The target is a bacterial SIS domain-containing protein.

Target sequence: MREQTQDLIDEKQLERIAQLIEGADRVYFFGTGSSGLVAREMKLRFMRLGVVCEALTDQDGFAWTTSIMDENCLVLGFSLSGTTPSILDSLLDAKEMGAKTVLFTSVPNKDSQTYTETVLVATHSQSSYIQRISAQLPMLFFIDLIYAYFLEINRESKEKIFNSYWENKKLNGYRRQKRVRKS

Starting antibody Fv, with heavy (HC) and light (LC) chains each numbered sequentially: VH: EVQLLESGGGLVQPGGSLRLSCAASGFDFDNFWLAWVRQAPGKGLEWVSRISDSAGRTHYADSVKGRFTISRDNSKNTLYLQMNSLRAEDTAVYYCAGQAPYDPEEGKWNAPGLFAHWGQGTLVTVSS VL: DIQMTQSPSSLSASVGDRVTITCRASQSIYKKLAWYQQKPGKAPKLLIYKASTLQTGVPSRFSGSGSGTEFSLTISGLQPDDFATYYCQQRQSFLLTFGQGTKVEIK

The two are predicted to dock like this:
Amino acid sequence: MREQTQDLIDEKQLERIAQLIEGADRVYFFGTGSSGLVAREMKLRFMRLGVVCEALTDQDGFAWTTSIMDENCLVLGFSLSGTTPSILDSLLDAKEMGAKTVLFTSVPNKDSQTYTETVLVATHSQSSYIQRISAQLPMLFFIDLIYAYFLEINRESKEKIFNSYWENKKLNGYRRQKRVRKS
Amino acid sequence: EVQLLESGGGLVQPGGSLRLSCAASGFDFDNFWLAWVRQAPGKGLEWVSRISDSAGRTHYADSVKGRFTISRDNSKNTLYLQMNSLRAEDTAVYYCAGQAPYDPEEGKWNAPGLFAHWGQGTLVTVSS
Amino acid sequence: DIQMTQSPSSLSASVGDRVTITCRASQSIYKKLAWYQQKPGKAPKLLIYKASTLQTGVPSRFSGSGSGTEFSLTISGLQPDDFATYYCQQRQSFLLTFGQGTKVEIK
Repeated sequence: MREQTQDLIDEKQLERIAQLIEGADRVYFFGTGSSGLVAREMKLRFMRLGVVCEALTDQDGFAWTTSIMDENCLVLGFSLSGTTPSILDSLLDAKEMGAKTVLFTSVPNKDSQTYTETVLVATHSQSSYIQRISAQLPMLFFIDLIYAYFLEINRESKEKIFNSYWENKKLNGYRRQKRVRKS
Repeated sequence: EVQLLESGGGLVQPGGSLRLSCAASGFDFDNFWLAWVRQAPGKGLEWVSRISDSAGRTHYADSVKGRFTISRDNSKNTLYLQMNSLRAEDTAVYYCAGQAPYDPEEGKWNAPGLFAHWGQGTLVTVSS
Repeated sequence: DIQMTQSPSSLSASVGDRVTITCRASQSIYKKLAWYQQKPGKAPKLLIYKASTLQTGVPSRFSGSGSGTEFSLTISGLQPDDFATYYCQQRQSFLLTFGQGTKVEIK
């Protein structure tokens, strides 16, 4: 039986994650290797909207950050394989500190219901992927959706925060350099 | 309503063993973080051991490590403490205590390692 | 282990008084401190968590403050029902510890 059942993006889940980001005092993005790029991108996107957040990309960073967490913290971990020990162990440690935890993975495991949310990053053609470059693109797509939902929560306030950054740069005489004509 | 009821306390000789039970009701037992806290007569509170809601994580105070074993049977909604090689200084009232990680009625997350719910305690006396 | 030291070990006060109990941690526990009340012959009761957040159902005359290594519990307008022993407890470590307790006696 060929089944065309494809897991559609669970927009209600992504909206819940946006609400978790809104409600957190501090947000942490954990990712190693190429998932570290995803973690850093999330930091850049959300900090411009006033989120107090940080991206950590190695085991020492995960351990130090986890030691200061509490129930007002949110951790988003990226393990596409679902088997990255430093990510999985750090999410469990964060949970034991009281933090809410979100795992992004293409392979759910028996512990998936342990986290506040487990996001299935659907790539149903993993075996046909000759180049590994596309593995991170689905995560970036989910980031875009979460960002869009997050922006709609108190949109006016977030736009004010974003705009005040540009207003300050403009008042300081900041202007774009003419890089193309530079000798 | 969350209710915790300890049992299995009693008089035991030094070097002996006891198993304490804590019967739980009024909540989703599988999601509770559970612990044992003891209080020697006329003394303060001492945390003994804790067990996670999942993943089987356990932690022990140094004073009991290697002698006591915490466990849970989710099919029976029961927490256990197996106490071996008992000593006179283990004489205490033993409390079962815990916290749900999420409270859906109040819509809030609760910290692990907080004890919002307590049993009545069961007395363990280690004496010749 | 993180040691928790309470002061004073006991105190006597009159109804209506303001009393303050302190708790010191041997290392920073940030705001991961709880306060418990225990009456004779009863199990402890959670009063405050996160250093300053009142547990549901706890009277507003109880308040907590502090962060890092120094914390306090204040009872404003002491009532007869507040005669009890009070304990602080840290949860920064997975190895939990309580303070030794402070007994509050009503004159």

Nothing here is measured in a lab: structures and outcomes alike are computed predictions.

## Mutant 1

HC D53 forms a salt bridge with target K95, LC Y30 rests against target I68, and LC F94 lies on target E96 and M97. What do HC D53N, LC Y30K and LC F94P do to recognition of the target?

Prediction: Recognition suffers badly.

No reliable bound structure emerges. Losing a charge pair and two aromatic rings could explain this, though the changes cannot be judged separately. The starting design stays.

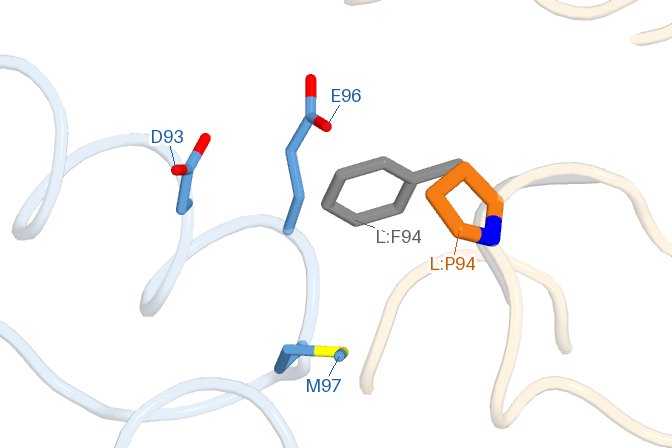
LC F94P overlaid on the earlier pose near target D93, E96 and M97, with the old side chain gray, the new one orange and target residues blue. Throughout, dashed lines are the polar contacts of just the one model drawn; a bond that most other predictions lack is treated as absent in the text.

## Mutant 2

HC W33 leans on target K95, HC S54 hydrogen-bonds to target T114, and HC W109 touches target K100 and T116. Tighter or looser binding after HC W33Y, S54M and W109R?

Prediction: Tighter.

HC Y33 hydrogen-bonds to target K95, HC M54 lies along target Q113 and T114, and HC D53 picks up a hydrogen bond to target T114. HC R109 has no steady partner, and HC P112 loses target M97. Tyrosine's hydroxyl and methionine's longer reach may outweigh those losses. All three changes carry forward into the best design so far.

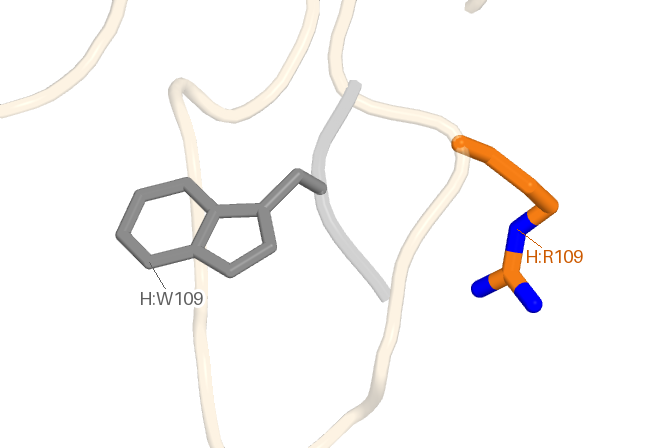
HC W109R, with the old binder overlaid on the new pose and no target residue close enough to draw.

## Mutant 3

Target E71 touches LC K50 and forms a salt bridge with LC R91. Does combining LC K50A and R91L strengthen, weaken or preserve binding?

Prediction: Weakens it greatly, by this estimate.

The binder cannot be placed with confidence, and both changes are dropped. The likely problem is that acidic target E71 loses two positive neighbours to side chains that cannot offset its charge.

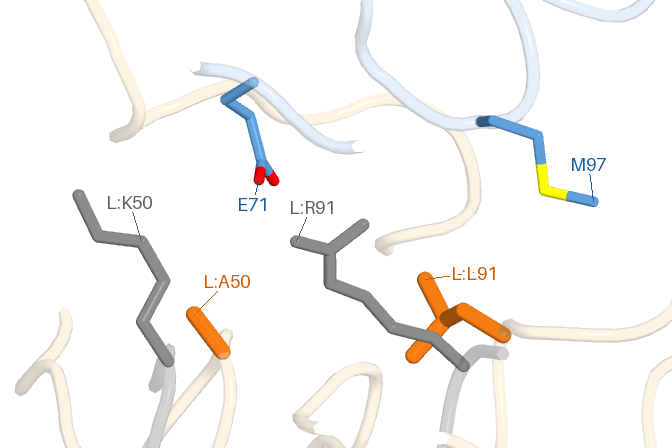
LC R91L and K50A beside target E71 and M97.

## Mutant 4

HC R57 touches target L92 and forms salt bridges with target D93 and E96. LC R91 pairs with target E71, while HC Y102 has no steady contact. Do HC R57Y, HC Y102Q and LC R91W improve or worsen binding?

Prediction: They worsen it sharply.

There is no dependable pose to inspect, but aromatic rings cannot replace the arginines' salt bridges, which plausibly accounts for the drop. The mutant is set aside.

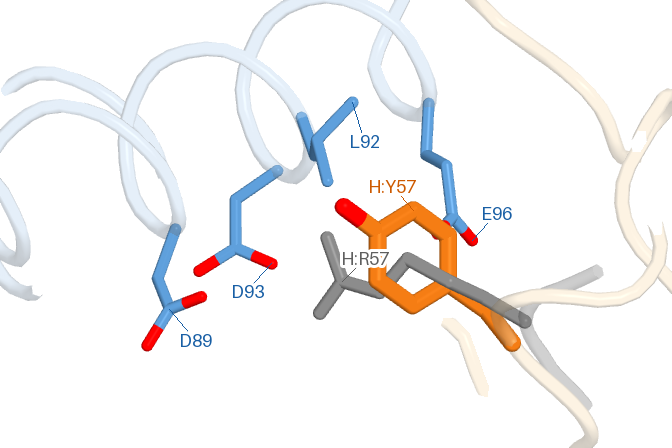
HC R57Y overlaid on the earlier pose, with target D89, L92, D93 and E96.

## Mutant 5

HC A111 grazes target E71, LC K50 rests against that same glutamate, and HC P112 sits on target E96 and G98. How is binding affected by HC A111Y, HC P112Y and LC K50H?

Prediction: Very negatively.

The bound arrangement becomes uncertain. Two tyrosines may be too bulky where small residues approach the target, and histidine is a shorter, mostly neutral substitute for lysine. None of these changes is kept.

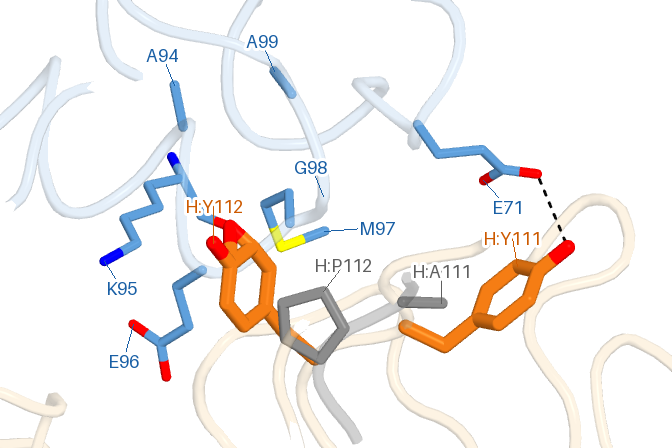
HC P112Y and A111Y with target E71 and the stretch from A94 to A99.

## Mutant 6

HC H59 hydrogen-bonds to target E96, LC Y30 touches target I68, and LC F94 covers target D93, E96 and M97. What happens to recognition with HC H59I, LC Y30F and LC F94V?

Prediction: It suffers heavily.

No convincing complex appears, so the best design so far stands. Isoleucine's side chain cannot hydrogen-bond and valine covers less surface than phenylalanine, so the hold around target E96 may be what gives way.

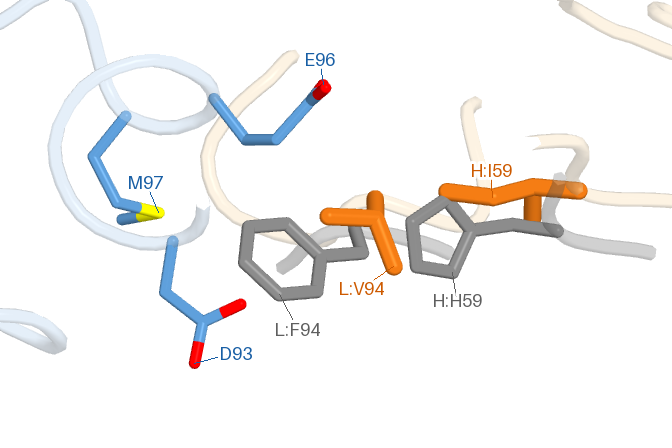
LC F94V and HC H59I near target D93, E96 and M97.

## Mutant 7

HC Y102 has no regular partner, and LC Y30 meets target I68. LC K32 touches target D70 and hydrogen-bonds to the backbone of target M69. Tighter or looser after HC Y102D, LC Y30I and LC K32R?

Prediction: Much looser.

HC D102 remains free, and LC I30 still meets target I68. LC R32 hydrogen-bonds to the target backbone at S67, I68 and M69, and presses against target I68 and M97. Elsewhere, HC Y33 loses its bond to target K95, HC P112 leaves target G98, and HC R109 approaches the like-charged target K100.

Those shifts may cost more than the new bonds supply, though the contacts do not clearly explain so large a fall. The changes are discarded.

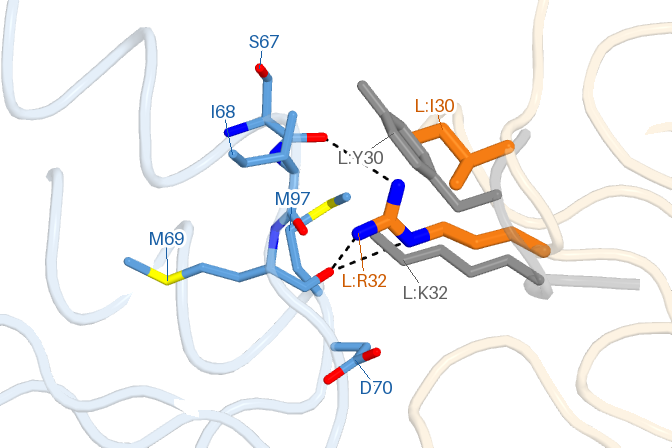
LC K32R and Y30I with target S67, I68, M69, D70 and M97.

## Mutant 8

HC M54 lies along target Q113 and T114, and LC F94 against target D93, E96 and M97. Would HC M54D with LC F94Y strengthen, weaken or preserve binding?

Prediction: Weaken it considerably, by this estimate.

No trustworthy pose results, and neither change stays. Aspartate may forfeit methionine's packing while bringing negative charge near target D111, and tyrosine's hydroxyl may crowd the target helix.

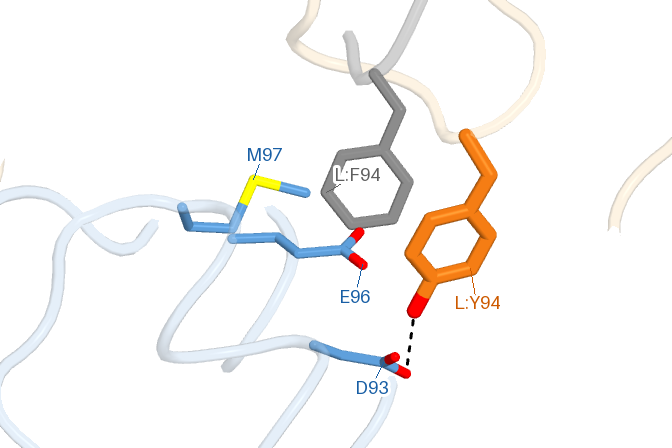
LC F94Y beside target D93, E96 and M97.

## Mutant 9

HC Y33 hydrogen-bonds to target K95, HC R57 engages target L92, D93 and E96, and HC Y102 makes no lasting contact. Is binding improved or worsened by HC Y33E, R57Y and Y102H?

Prediction: Worsened, by a wide margin.

The binder's position is unresolved, and the mutant is dropped. Glutamate could in principle pair with target K95, but adding an acid while removing an arginine probably suits this largely acidic helix poorly.

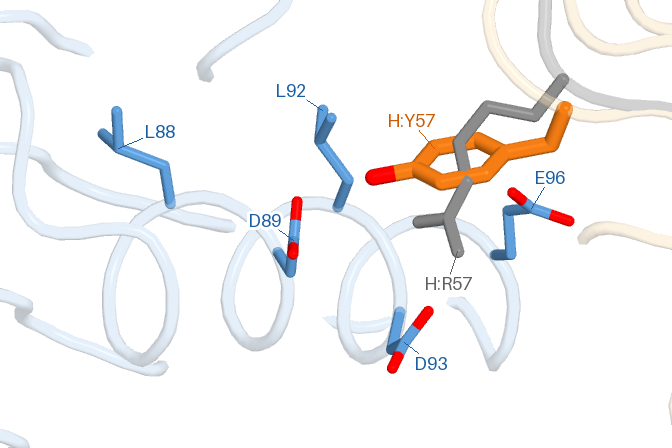
HC R57Y overlaid on the earlier pose, with target L88, D89, L92, D93 and E96.

## Mutant 10

HC M54 contacts target Q113 and T114, HC A55 just brushes target L92 and D111, and LC F94 covers target D93, E96 and M97. How does binding respond to HC M54D, HC A55L and LC F94Y?

Prediction: Very negatively.

As with mutant 8, no clear pose emerges. Adding leucine does not rescue the two shared changes, and its own effect stays hidden. Nothing carries forward.

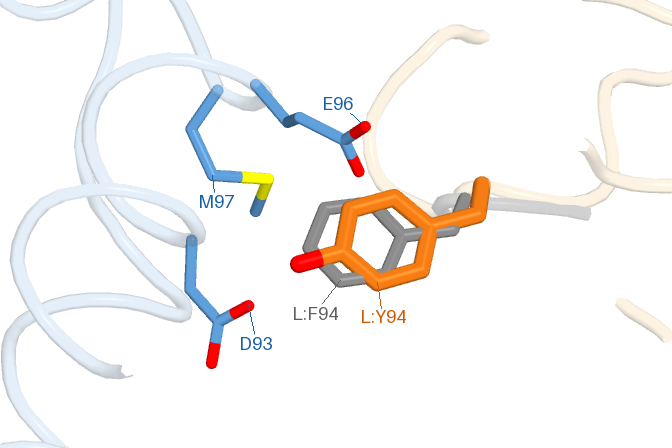
LC F94Y with target D93, E96 and M97.

## Mutant 11

HC S52 has no steady contact, and HC A55 only skims target L92 and D111. What effect do HC S52T and A55P have on recognition?

Prediction: Recognition improves.

HC T52 now reaches target E96, and HC P55 settles against target L92 and D111. HC M54 also meets target D111 and hydrogen-bonds through its backbone to target T114, while HC R57 bonds to the backbone of target L92. Lost are the hydrogen bonds from HC Y33 to target K95 and HC D53 to target T114, along with LC K50's contact with target E71.

Slightly larger side chains probably fill gaps, and proline may steady the loop. This becomes the best design so far.

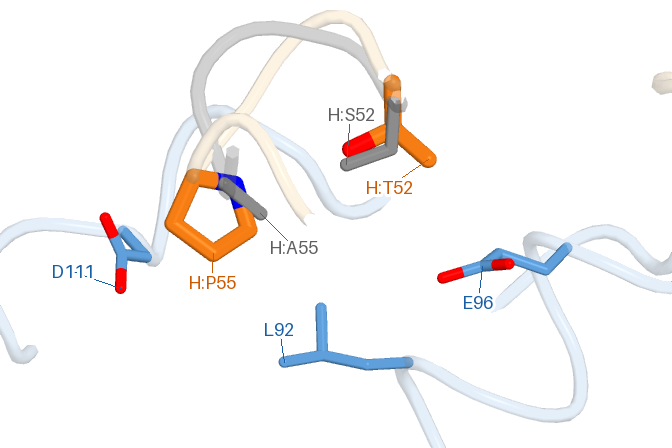
HC A55P and S52T with target L92, E96 and D111.

## Mutant 12

HC T52 touches target E96, and HC D53 forms a salt bridge with target K95. Tighter or looser binding after HC T52S and D53G?

Prediction: Far looser.

No credible complex forms, and the pair is rejected. Earlier designs tolerate HC S52, so suspicion falls mainly on the glycine, which removes the salt bridge and may make the loop floppier.

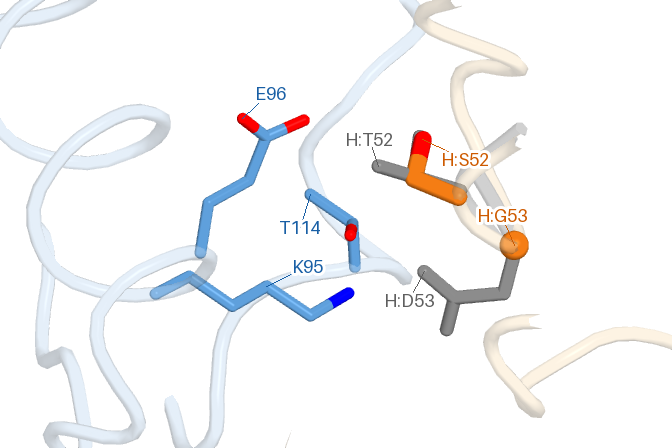
HC T52S and D53G near target K95, E96 and T114.

## Mutant 13

HC A111 now rests on target E71, while HC A100 and G113 have no steady target contact. Does the combination of HC A100S, A111P and G113F strengthen, weaken or preserve binding?

Prediction: Strengthens it, by this estimate.

HC P111 keeps the contact with target E71, and HC S100 and F113 still have no steady one. New salt bridges join HC R50 to target E96 and LC K50 to target E71, although target E96 loses its packing with HC R57 and its hydrogen bond with HC H59.

The benefit may be indirect, through a reshaped or stiffer loop, and no single change can claim it. All three join the best design so far.

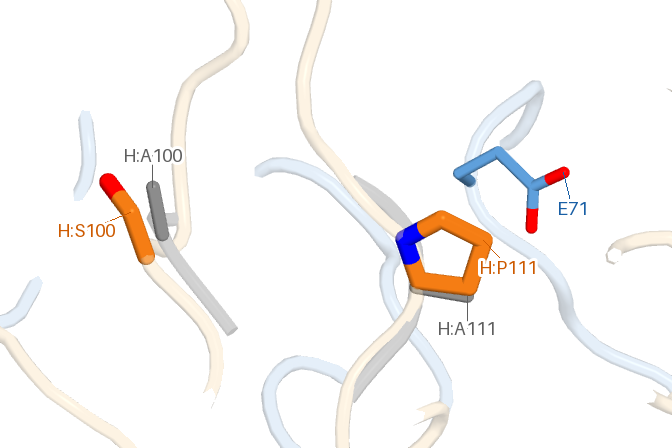
HC A111P and A100S with target E71.

## Mutant 14

HC D53 pairs with target K95, HC P111 touches target E71, and LC F94 lies on target D93 and E96. Do HC D53S, HC P111R and LC F94Y improve or worsen binding?

Prediction: They worsen it severely.

The binder finds no well-defined placement. Arginine might seem a match for target E71, but any gain is probably outweighed by the lost salt bridge, the lost proline or the added hydroxyl. These changes are left behind.

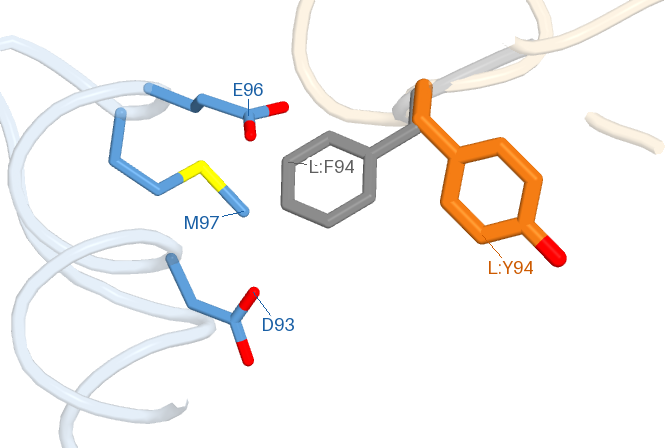
LC F94Y overlaid on the earlier pose, beside target D93, E96 and M97.

## What this target wants

The best design overall is mutant 13, carrying HC W33Y, S52T, S54M, A55P, A100S, W109R, A111P and G113F with an unchanged LC. Its predicted binding is far better than the starting design's, and its interface is modelled with moderate confidence.

Final sequence: VH: EVQLLESGGGLVQPGGSLRLSCAASGFDFDNFYLAWVRQAPGKGLEWVSRITDMPGRTHYADSVKGRFTISRDNSKNTLYLQMNSLRAEDTAVYYCAGQSPYDPEEGKRNPPFLFAHWGQGTLVTVSS VL: DIQMTQSPSSLSASVGDRVTITCRASQSIYKKLAWYQQKPGKAPKLLIYKASTLQTGVPSRFSGSGSGTEFSLTISGLQPDDFATYYCQQRQSFLLTFGQGTKVEIK

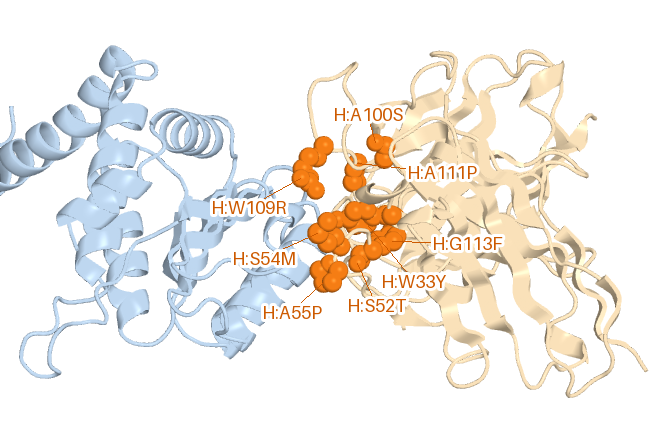
The final complex, with the target pale blue, the binder pale orange and side chains that differ from the start as orange spheres.

The predictions favor matched charges. HC R57 pairs with target D93 and E96, HC R50 with target E96, and LC K50 and R91 with target E71, while acidic HC D53 answers target K95.

Around those pairs they favor close, modest packing: threonine at HC 52, methionine at HC 54 along target D111, Q113 and T114, and compact prolines at HC 55, 111 and 112. LC Y30 supplies a ring against target I68, as LC F94 does against target D93 and E96. LC K32, R91 and Q92 provide hydrogen bonds to the target backbone.

They disfavor combinations that remove the charged partners, put an acid at HC 54, add bulk at HC 111 and 112, or replace LC Y30 or F94, even with a similar ring. Because every mutant carries several changes, these preferences for individual positions remain inferences.